The target is a bacterial DUF4019 domain-containing protein.

Target sequence: MKPKSIRWRAAPIIVFAALATVTATACPAPNSPRGVVDRFIAAHYMAIDLKAAEPLCTGLALDKLHEEMRLTEGQHIDETTRKPIVHYKLTAKRESPDHIEYLFRATIDVPDGGSFEKNWMITARKQADTWKISNFSEYD

Starting antibody Fv, with VH and VL each numbered sequentially: VH: QVQLVQSGAEVKKPGASVKVSCKAFGYTFTDDAIHWVRQAPGQGLEWVGWIGLNGPGTNYAQKFQGRVTMTRDTSISTAYMELSRLRSDDTAVYYCARADLRNVSSIIWGQGTMVTVSS VL: DIQMTQSPSSVSASVGDRVTIACRASESIGLFLNWYQQRPGKAPQLLIYAAIILKSGVPSRFSGSGSGTDFTLTINSLQPEDFATYYCQQNDYLPWTFGGGTKLEIK

A model of the two together, with the target as the first chain:
């Protein structure tokens, strides 16, 4: 019996191939209003990647996001940072030709912390032919 | 939990400046914005501007752009609004209001500071 | 800027009455609408946020309804402490804008 003098494990190349096949299913159009909302949620609430959220925002949402970026200046947040686990469900939607108000109920599991529920209010607004997040807020 | 206490009443002549303070207690002076809202005697409420942690210039209502400056000193949990080139129609109660950037239920108001501008 | 039109500008009512105050936004603000109560010489106090949600500690005789452009504050069974001025406010855009106010006076 010999201990395995294993060097390094191979990179997760196989994982990337599997992810490509998963993305072929039922994704909303990325520039649709719901697509922009889902991308904003993924960037802002899940990944905590404020730079990725920034191009999705306009109006008061952009002002809020810029202030959040100032408050987190100097913190190192990347793919290795432990992030909340978020589940969210649409609870109400109100459509107009140039803007849509979305309400979600979200469950947020914080690493080494508790589980919280929030109501999210997110507005997508069409300017020219582009949908962007114009405001976001929450309450318990 | 949060309480905002503002500086006392001011009487000024036209052309002068006024600086109103707003001190927060019971605090975390970190994730919030301080809004300033004024109310002329017998009139409604008018937004003047807001400041985040270090929010310059573009956070003011258009009619005040160029004559209002908002600052904050986090070491003493205090926000300031300075209004220059005062006119008689700047006579109002000036309120500070704290709002969490995300939570719509979080707004807390200071008690107000009367600023009277008369010749 | 979003114009907020509030009506009526004043109401004369008695204890026990039901009062309804209307607020209209010049364009849709979704549910981003607050209602405030202001007593003479005091700061505004938040009653209702997100158009319909009572702030903690606010009596259940207050209710809010509406979304988009048309909103209503209802006070059922007025109490003596309810005689004050009421404001709606939108927080979907900067600048914040407020309705002109509704003064509720004892009859």

All structures and outcomes here are a model's predictions, plausible but untested by experiment.

## Mutant 1

Q: VH N103, in CDR-H3, only grazes target E138, Y139 and D140. What does VH N103R do?

A: It is predicted to greatly impair binding, so the starting design remains the parent sequence. The model cannot place the mutant reliably, and such light contacts do not explain why.

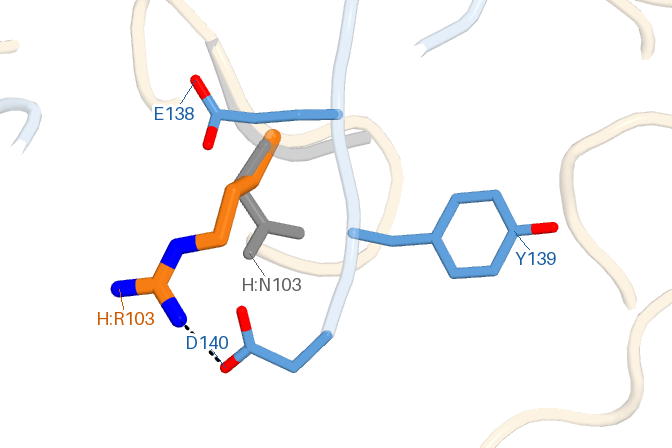
VH N103R beside target E138, Y139 and D140, with the old side chain gray, the new one orange and target residues blue. Here and below, any dashes link polar atoms that lie close in one sampled model; the discussion ignores those that don't recur across predictions.

## Mutant 2

Q: VH D31 in CDR-H1 brushes target L71, and VL I53 in CDR-L2 rests on target Y139. What if VH D31Y and VL I53K accompany VH N103R?

A: Predicted affinity increases sharply, and this becomes the parent sequence. VH Y31 lies against target E68 and L71, VL K53 still meets Y139, and VH R103 only skims E138. Replacing an acid near E68 with an aromatic ring plausibly helps, though that mutation is not tested alone.

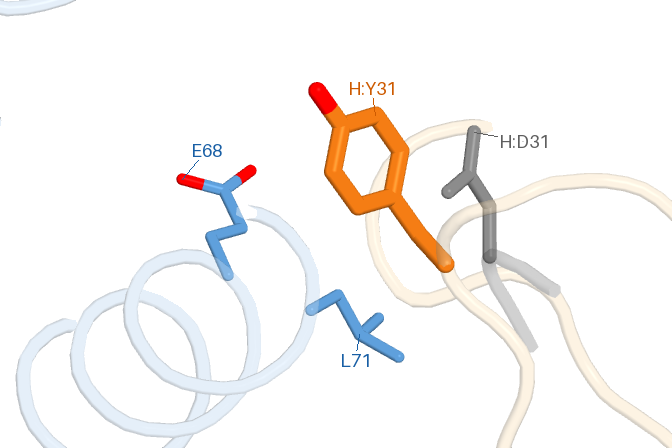
VH D31Y with target E68 and L71.

## Mutant 3

Q: VH R102 in CDR-H3 hydrogen-bonds to target H44, forms a salt bridge with E68 and pairs backbones with E138. In CDR-L1, the VL G30 backbone bonds to target E101. How does VH R102Y with VL G30V fare?

A: The mutant is far less likely to bind, by the model, and is dropped. No reliable pose emerges. Tyrosine cannot form the salt bridge, and valine may restrict a backbone that glycine leaves flexible.

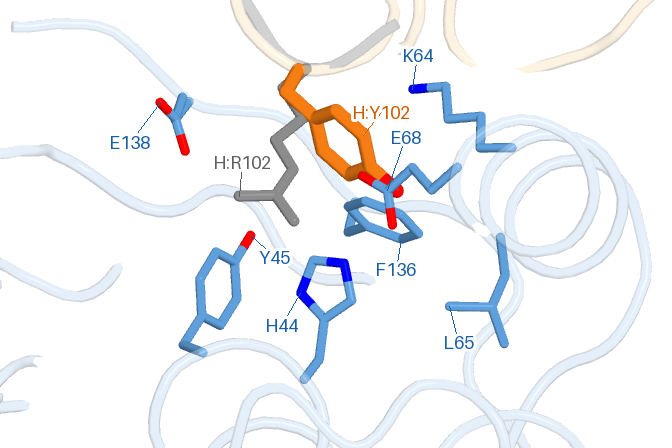
VH R102Y overlaid on the parent pose, near target H44, E68 and E138.

## Mutant 4

Q: VL L94, in CDR-L3, sits against target L60. What follows from VL L94P?

A: The mutation is predicted to improve binding and joins the parent sequence. Proline keeps the contact with target L60, which VH W50 now also reaches, and VL D92 trades a hydrogen bond to target N135 for one to T123. The ring may steady the loop while still offering a nonpolar surface.

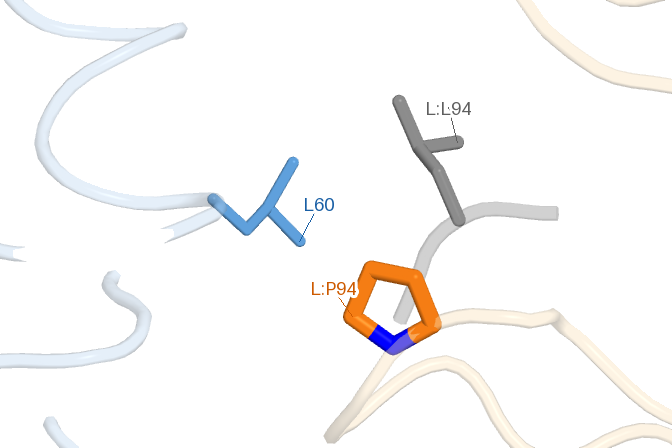
VL L94P with target L60.

## Mutant 5

Q: VH Y31 covers target E68 and L71, VH L101 in CDR-H3 meets target K64 and E67, and VL K53 touches target Y139. What about VH Y31D, VH L101V and VL K53L?

A: Predicted affinity decreases steeply, and the parent sequence stays. With no dependable pose, one can only infer that the shorter VH side chains cover the target helix poorly, or that target E68 repels the aspartate.

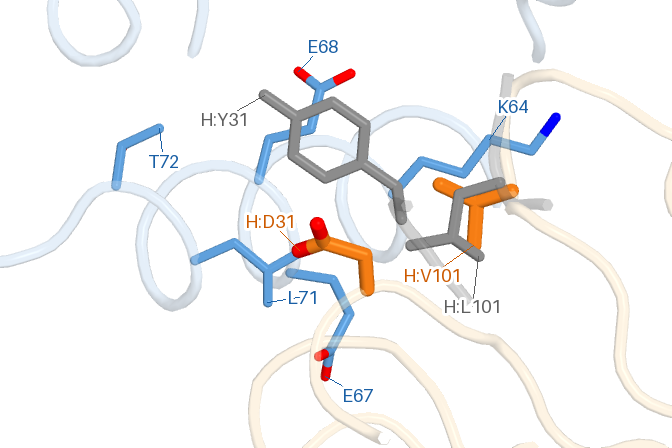
VH L101V and Y31D overlaid on the parent pose, near target K64, E67, E68 and L71.

## Mutant 6

Q: VH R102 links target H44, E68 and E138. What does VH R102W do alone?

A: It is predicted to diminish binding greatly and is not kept. Tryptophan lies against target A10, E68 and F136, but the pose shifts, and VH Y31, W50 and L53 lose contacts along the helix. Bulk appears to be no substitute for arginine's charge and hydrogen bonds.

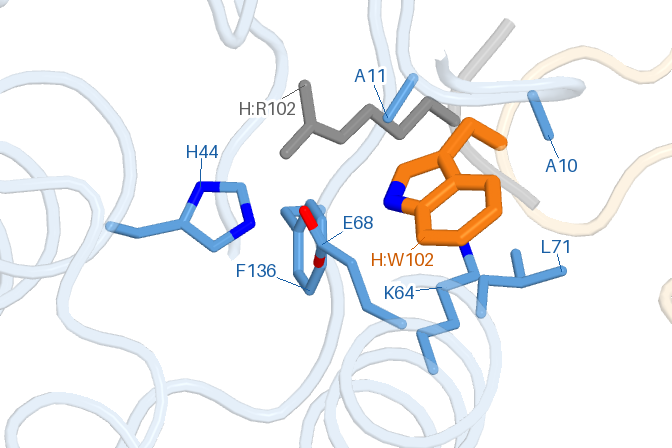
VH R102W with target A10, H44, E68 and F136.

## Mutant 7

Q: VL S28 in CDR-L1 bonds to target H99 and E101, framework residue VL Y49 rests on target Y139, and VL D92 in CDR-L3 bonds to target T123 and N135. What comes of VL S28D, Y49W and D92W?

A: Binding becomes much less likely, by the model, so the parent sequence stands. There is no trustworthy pose, but the new aspartate may repel target E101, and the tryptophans may crowd the target's strands.

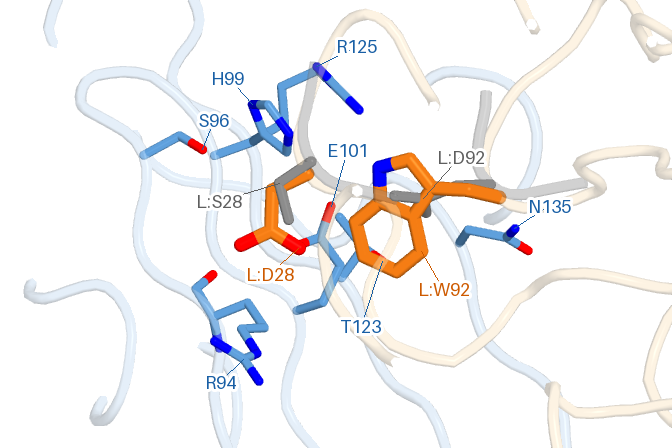
VL D92W and S28D overlaid on the parent pose, near target H99, E101, T123 and N135.

## Mutant 8

Q: VH W50 in CDR-H2 touches target L60 and D63. In CDR-L1, VL E27 meets target H99 and forms a salt bridge with R125, while VL L31 touches target L103. How do VH W50M, VL E27I and VL L31W fare?

A: Together they are predicted to impair binding severely, and none is kept. VL W31 spreads across target residues 92–94 and 101–103, but VH M50 loses D63, and the R125 salt bridge passes to VL D92. VH L53 and V104 lose backbone bonds to the target, which may outweigh the added surface.

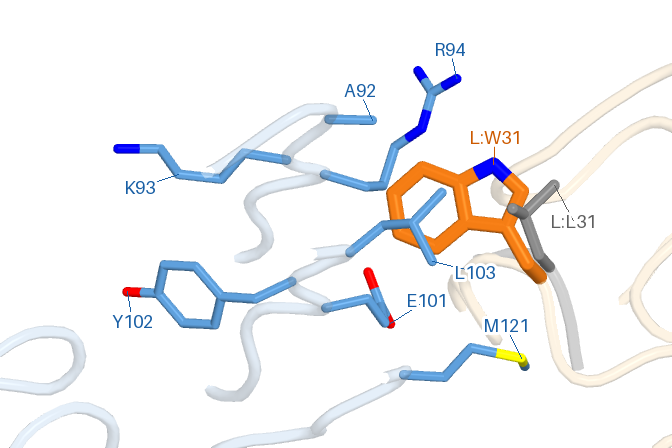
VL L31W with target A92, K93, R94, E101, Y102 and L103.

## Mutant 9

Q: In CDR-H2, VH G55 and P56 graze target E67, and the proline also skims R70. VL Y49 contacts target Y139. What happens with VH G55D, VH P56L and VL Y49T?

A: Predicted affinity decreases greatly, leaving the parent sequence in place. VH D55 and VL T49 make no lasting contact, VH L56 only brushes target D63 and H66, and VH R102 loses its bond to H44. A reshaped loop or an uncovered Y139 could be responsible.

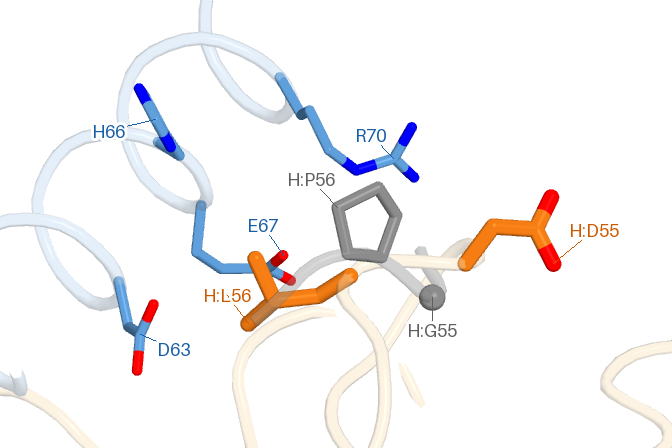
VH P56L and G55D with target D63, H66, E67 and R70.

## Mutant 10

Q: VH V104 in CDR-H3 nestles against target M121 and Y139 and pairs backbones with E138. VL D92 bonds to target T123 and N135, close to the like-charged E101. What do VH V104L and VL D92N do?

A: The pair is predicted to diminish binding sharply and is set aside. The model finds no convincing pose. Leucine may fit the valine site poorly, but the two effects cannot be separated.

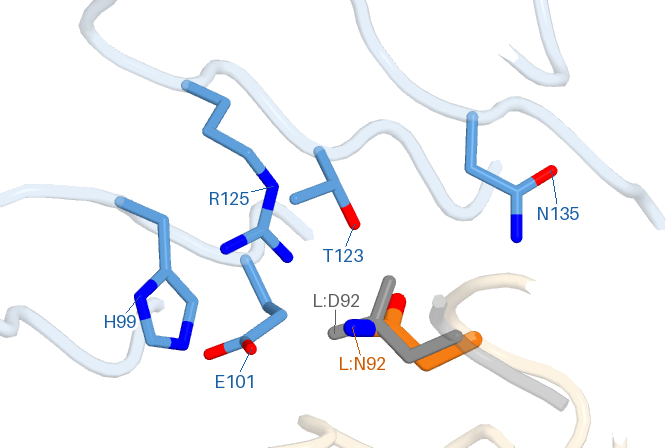
VL D92N overlaid on the parent pose, near target E101, T123, R125 and N135.

## Mutant 11

Q: VH R103 hardly reaches target E138, while VL Y49 lies on target Y139. What about VH R103I with VL Y49M?

A: By the model, this mutant is far less likely to bind, and the parent sequence stays. VH I103 remains marginal, VL M49 leaves Y139, and VH R102 and V104 lose contacts with target H44 and M121, respectively. The tyrosine may help seat this region.

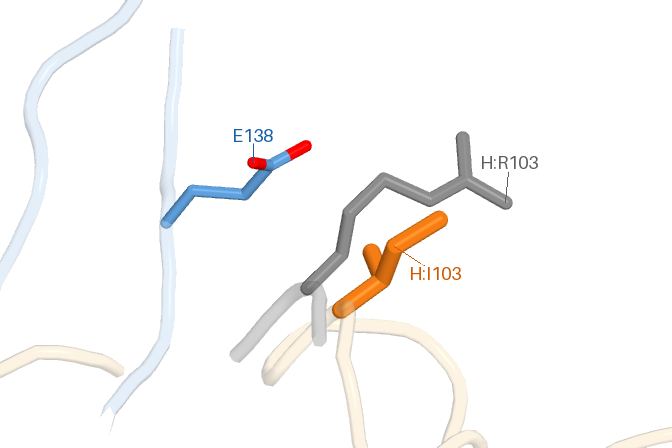
VH R103I with target E138.

## Mutant 12

Q: VH P56 skims target E67 and R70, VH R102 bonds to H44, E68 and E138, and VH R103 grazes E138. What results from VH P56E, R102Y and R103H?

A: Predicted affinity decreases steeply, so all three are discarded. VH E56 gains a salt bridge to target R70, VH Y102 bonds to the K64 and E138 backbones, and VH H103 meets E138 and Y139. These contacts apparently cannot replace arginine's bonds to target H44 and E68.

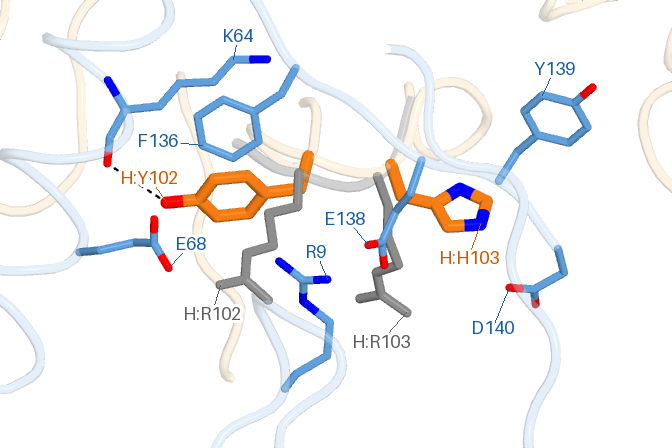
VH R102Y and R103H with target K64, E68, F136, E138 and Y139.

## Mutant 13

Q: VH L53 in CDR-H2 touches target L71 and bonds through its backbone to E67. VL S28 bonds to target H99 and E101. How do VH L53H and VL S28N fare?

A: They are predicted to boost binding and enter the parent sequence. VH H53 keeps leucine's contacts, and VH F29 now reaches target L71. VL N28 keeps the H99 bond and exchanges E101 for target S96 and the R94 backbone. Its longer amide may suit this polar patch, though either mutation could account for the gain.

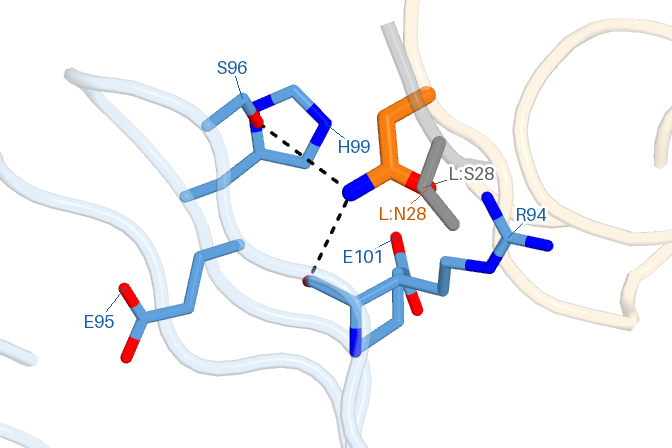
VL S28N with target R94, S96, H99 and E101.

## Mutant 14

Q: VL A50, in CDR-L2, tucks against target M121 and Y139. What does VL A50G do?

A: Removing the methyl group is predicted to impair binding greatly, so alanine stays. The model offers no reliable pose. Glycine probably leaves a hydrophobic gap or loosens the loop.

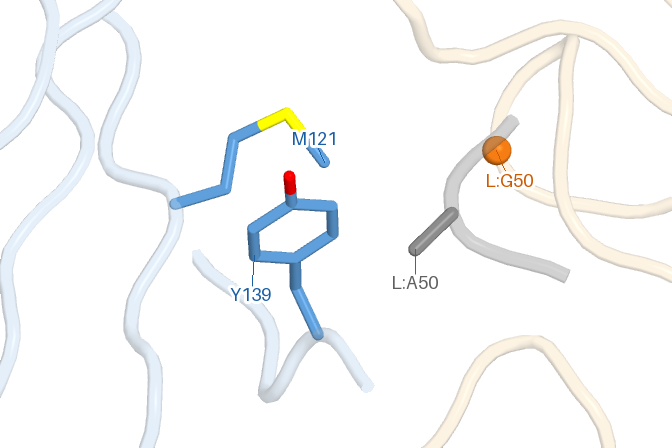
VL A50G with target M121 and Y139.

## Mutant 15

Q: VH V104 contacts target M121, E138 and Y139; VL N28 bonds to target R94, S96 and H99; and VL D92 bonds to target T123 and N135. What follows from VH V104H, VL N28R and VL D92K?

A: The model makes binding far less likely, and the parent sequence is retained. No clear pose results. Histidine may be too large and polar for the valine site, and the new positive charges may repel target R94 and R125.

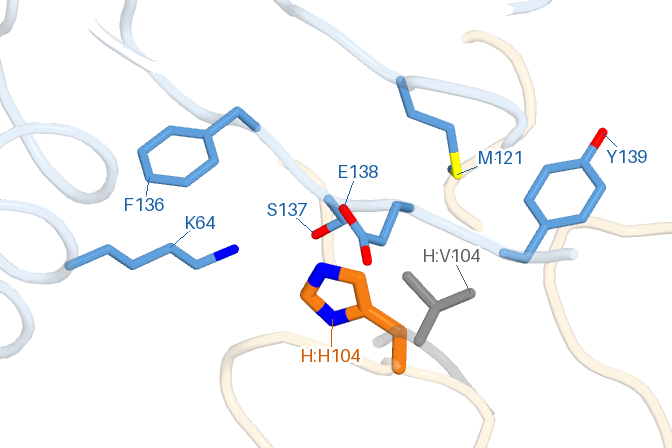
VH V104H overlaid on the parent pose, near target M121, E138 and Y139.

## What the predictions favor

Mutant 13 is the best overall, with predicted affinity far above the start. It carries VH D31Y, L53H and N103R, and VL S28N, I53K and L94P.

Final sequence: VH: QVQLVQSGAEVKKPGASVKVSCKAFGYTFTYDAIHWVRQAPGQGLEWVGWIGHNGPGTNYAQKFQGRVTMTRDTSISTAYMELSRLRSDDTAVYYCARADLRRVSSIIWGQGTMVTVSS VL: DIQMTQSPSSVSASVGDRVTIACRASENIGLFLNWYQQRPGKAPQLLIYAAIKLKSGVPSRFSGSGSGTDFTLTINSLQPEDFATYYCQQNDYPPWTFGGGTKLEIK

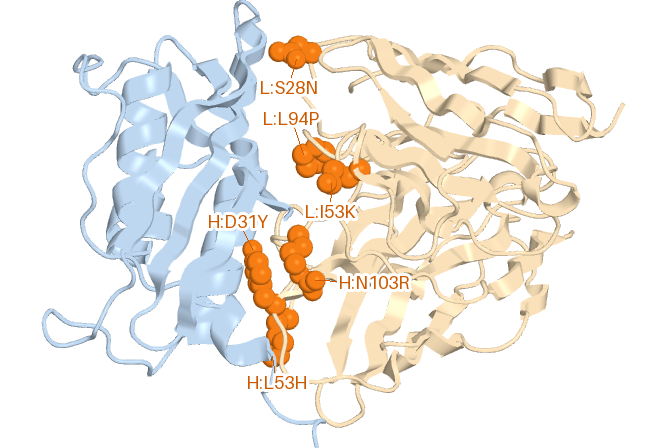
The final complex, with the target pale blue, the binder pale orange and side chains that differ from the start as orange spheres.

The predictions favor arginine at VH 102 to link target H44, E68 and E138, alanine over glycine at VL 50 against M121 and Y139, and proline over leucine at VL 94 against L60. Single mutations support each of these.

Combined mutations suggest, less firmly, a compact valine at VH 104 and tyrosine at VL 49 around target Y139, tyrosine at VH 31 and histidine at VH 53 against L71, and a neutral hydrogen-bonding side chain at VL 28.

The model disfavors aromatic replacements for VH R102 and, more tentatively, larger residues at VH 104 or charges at VL 28. Extra contacts tend not to raise predicted affinity when they come with the loss of CDR-H3's bonds to the target.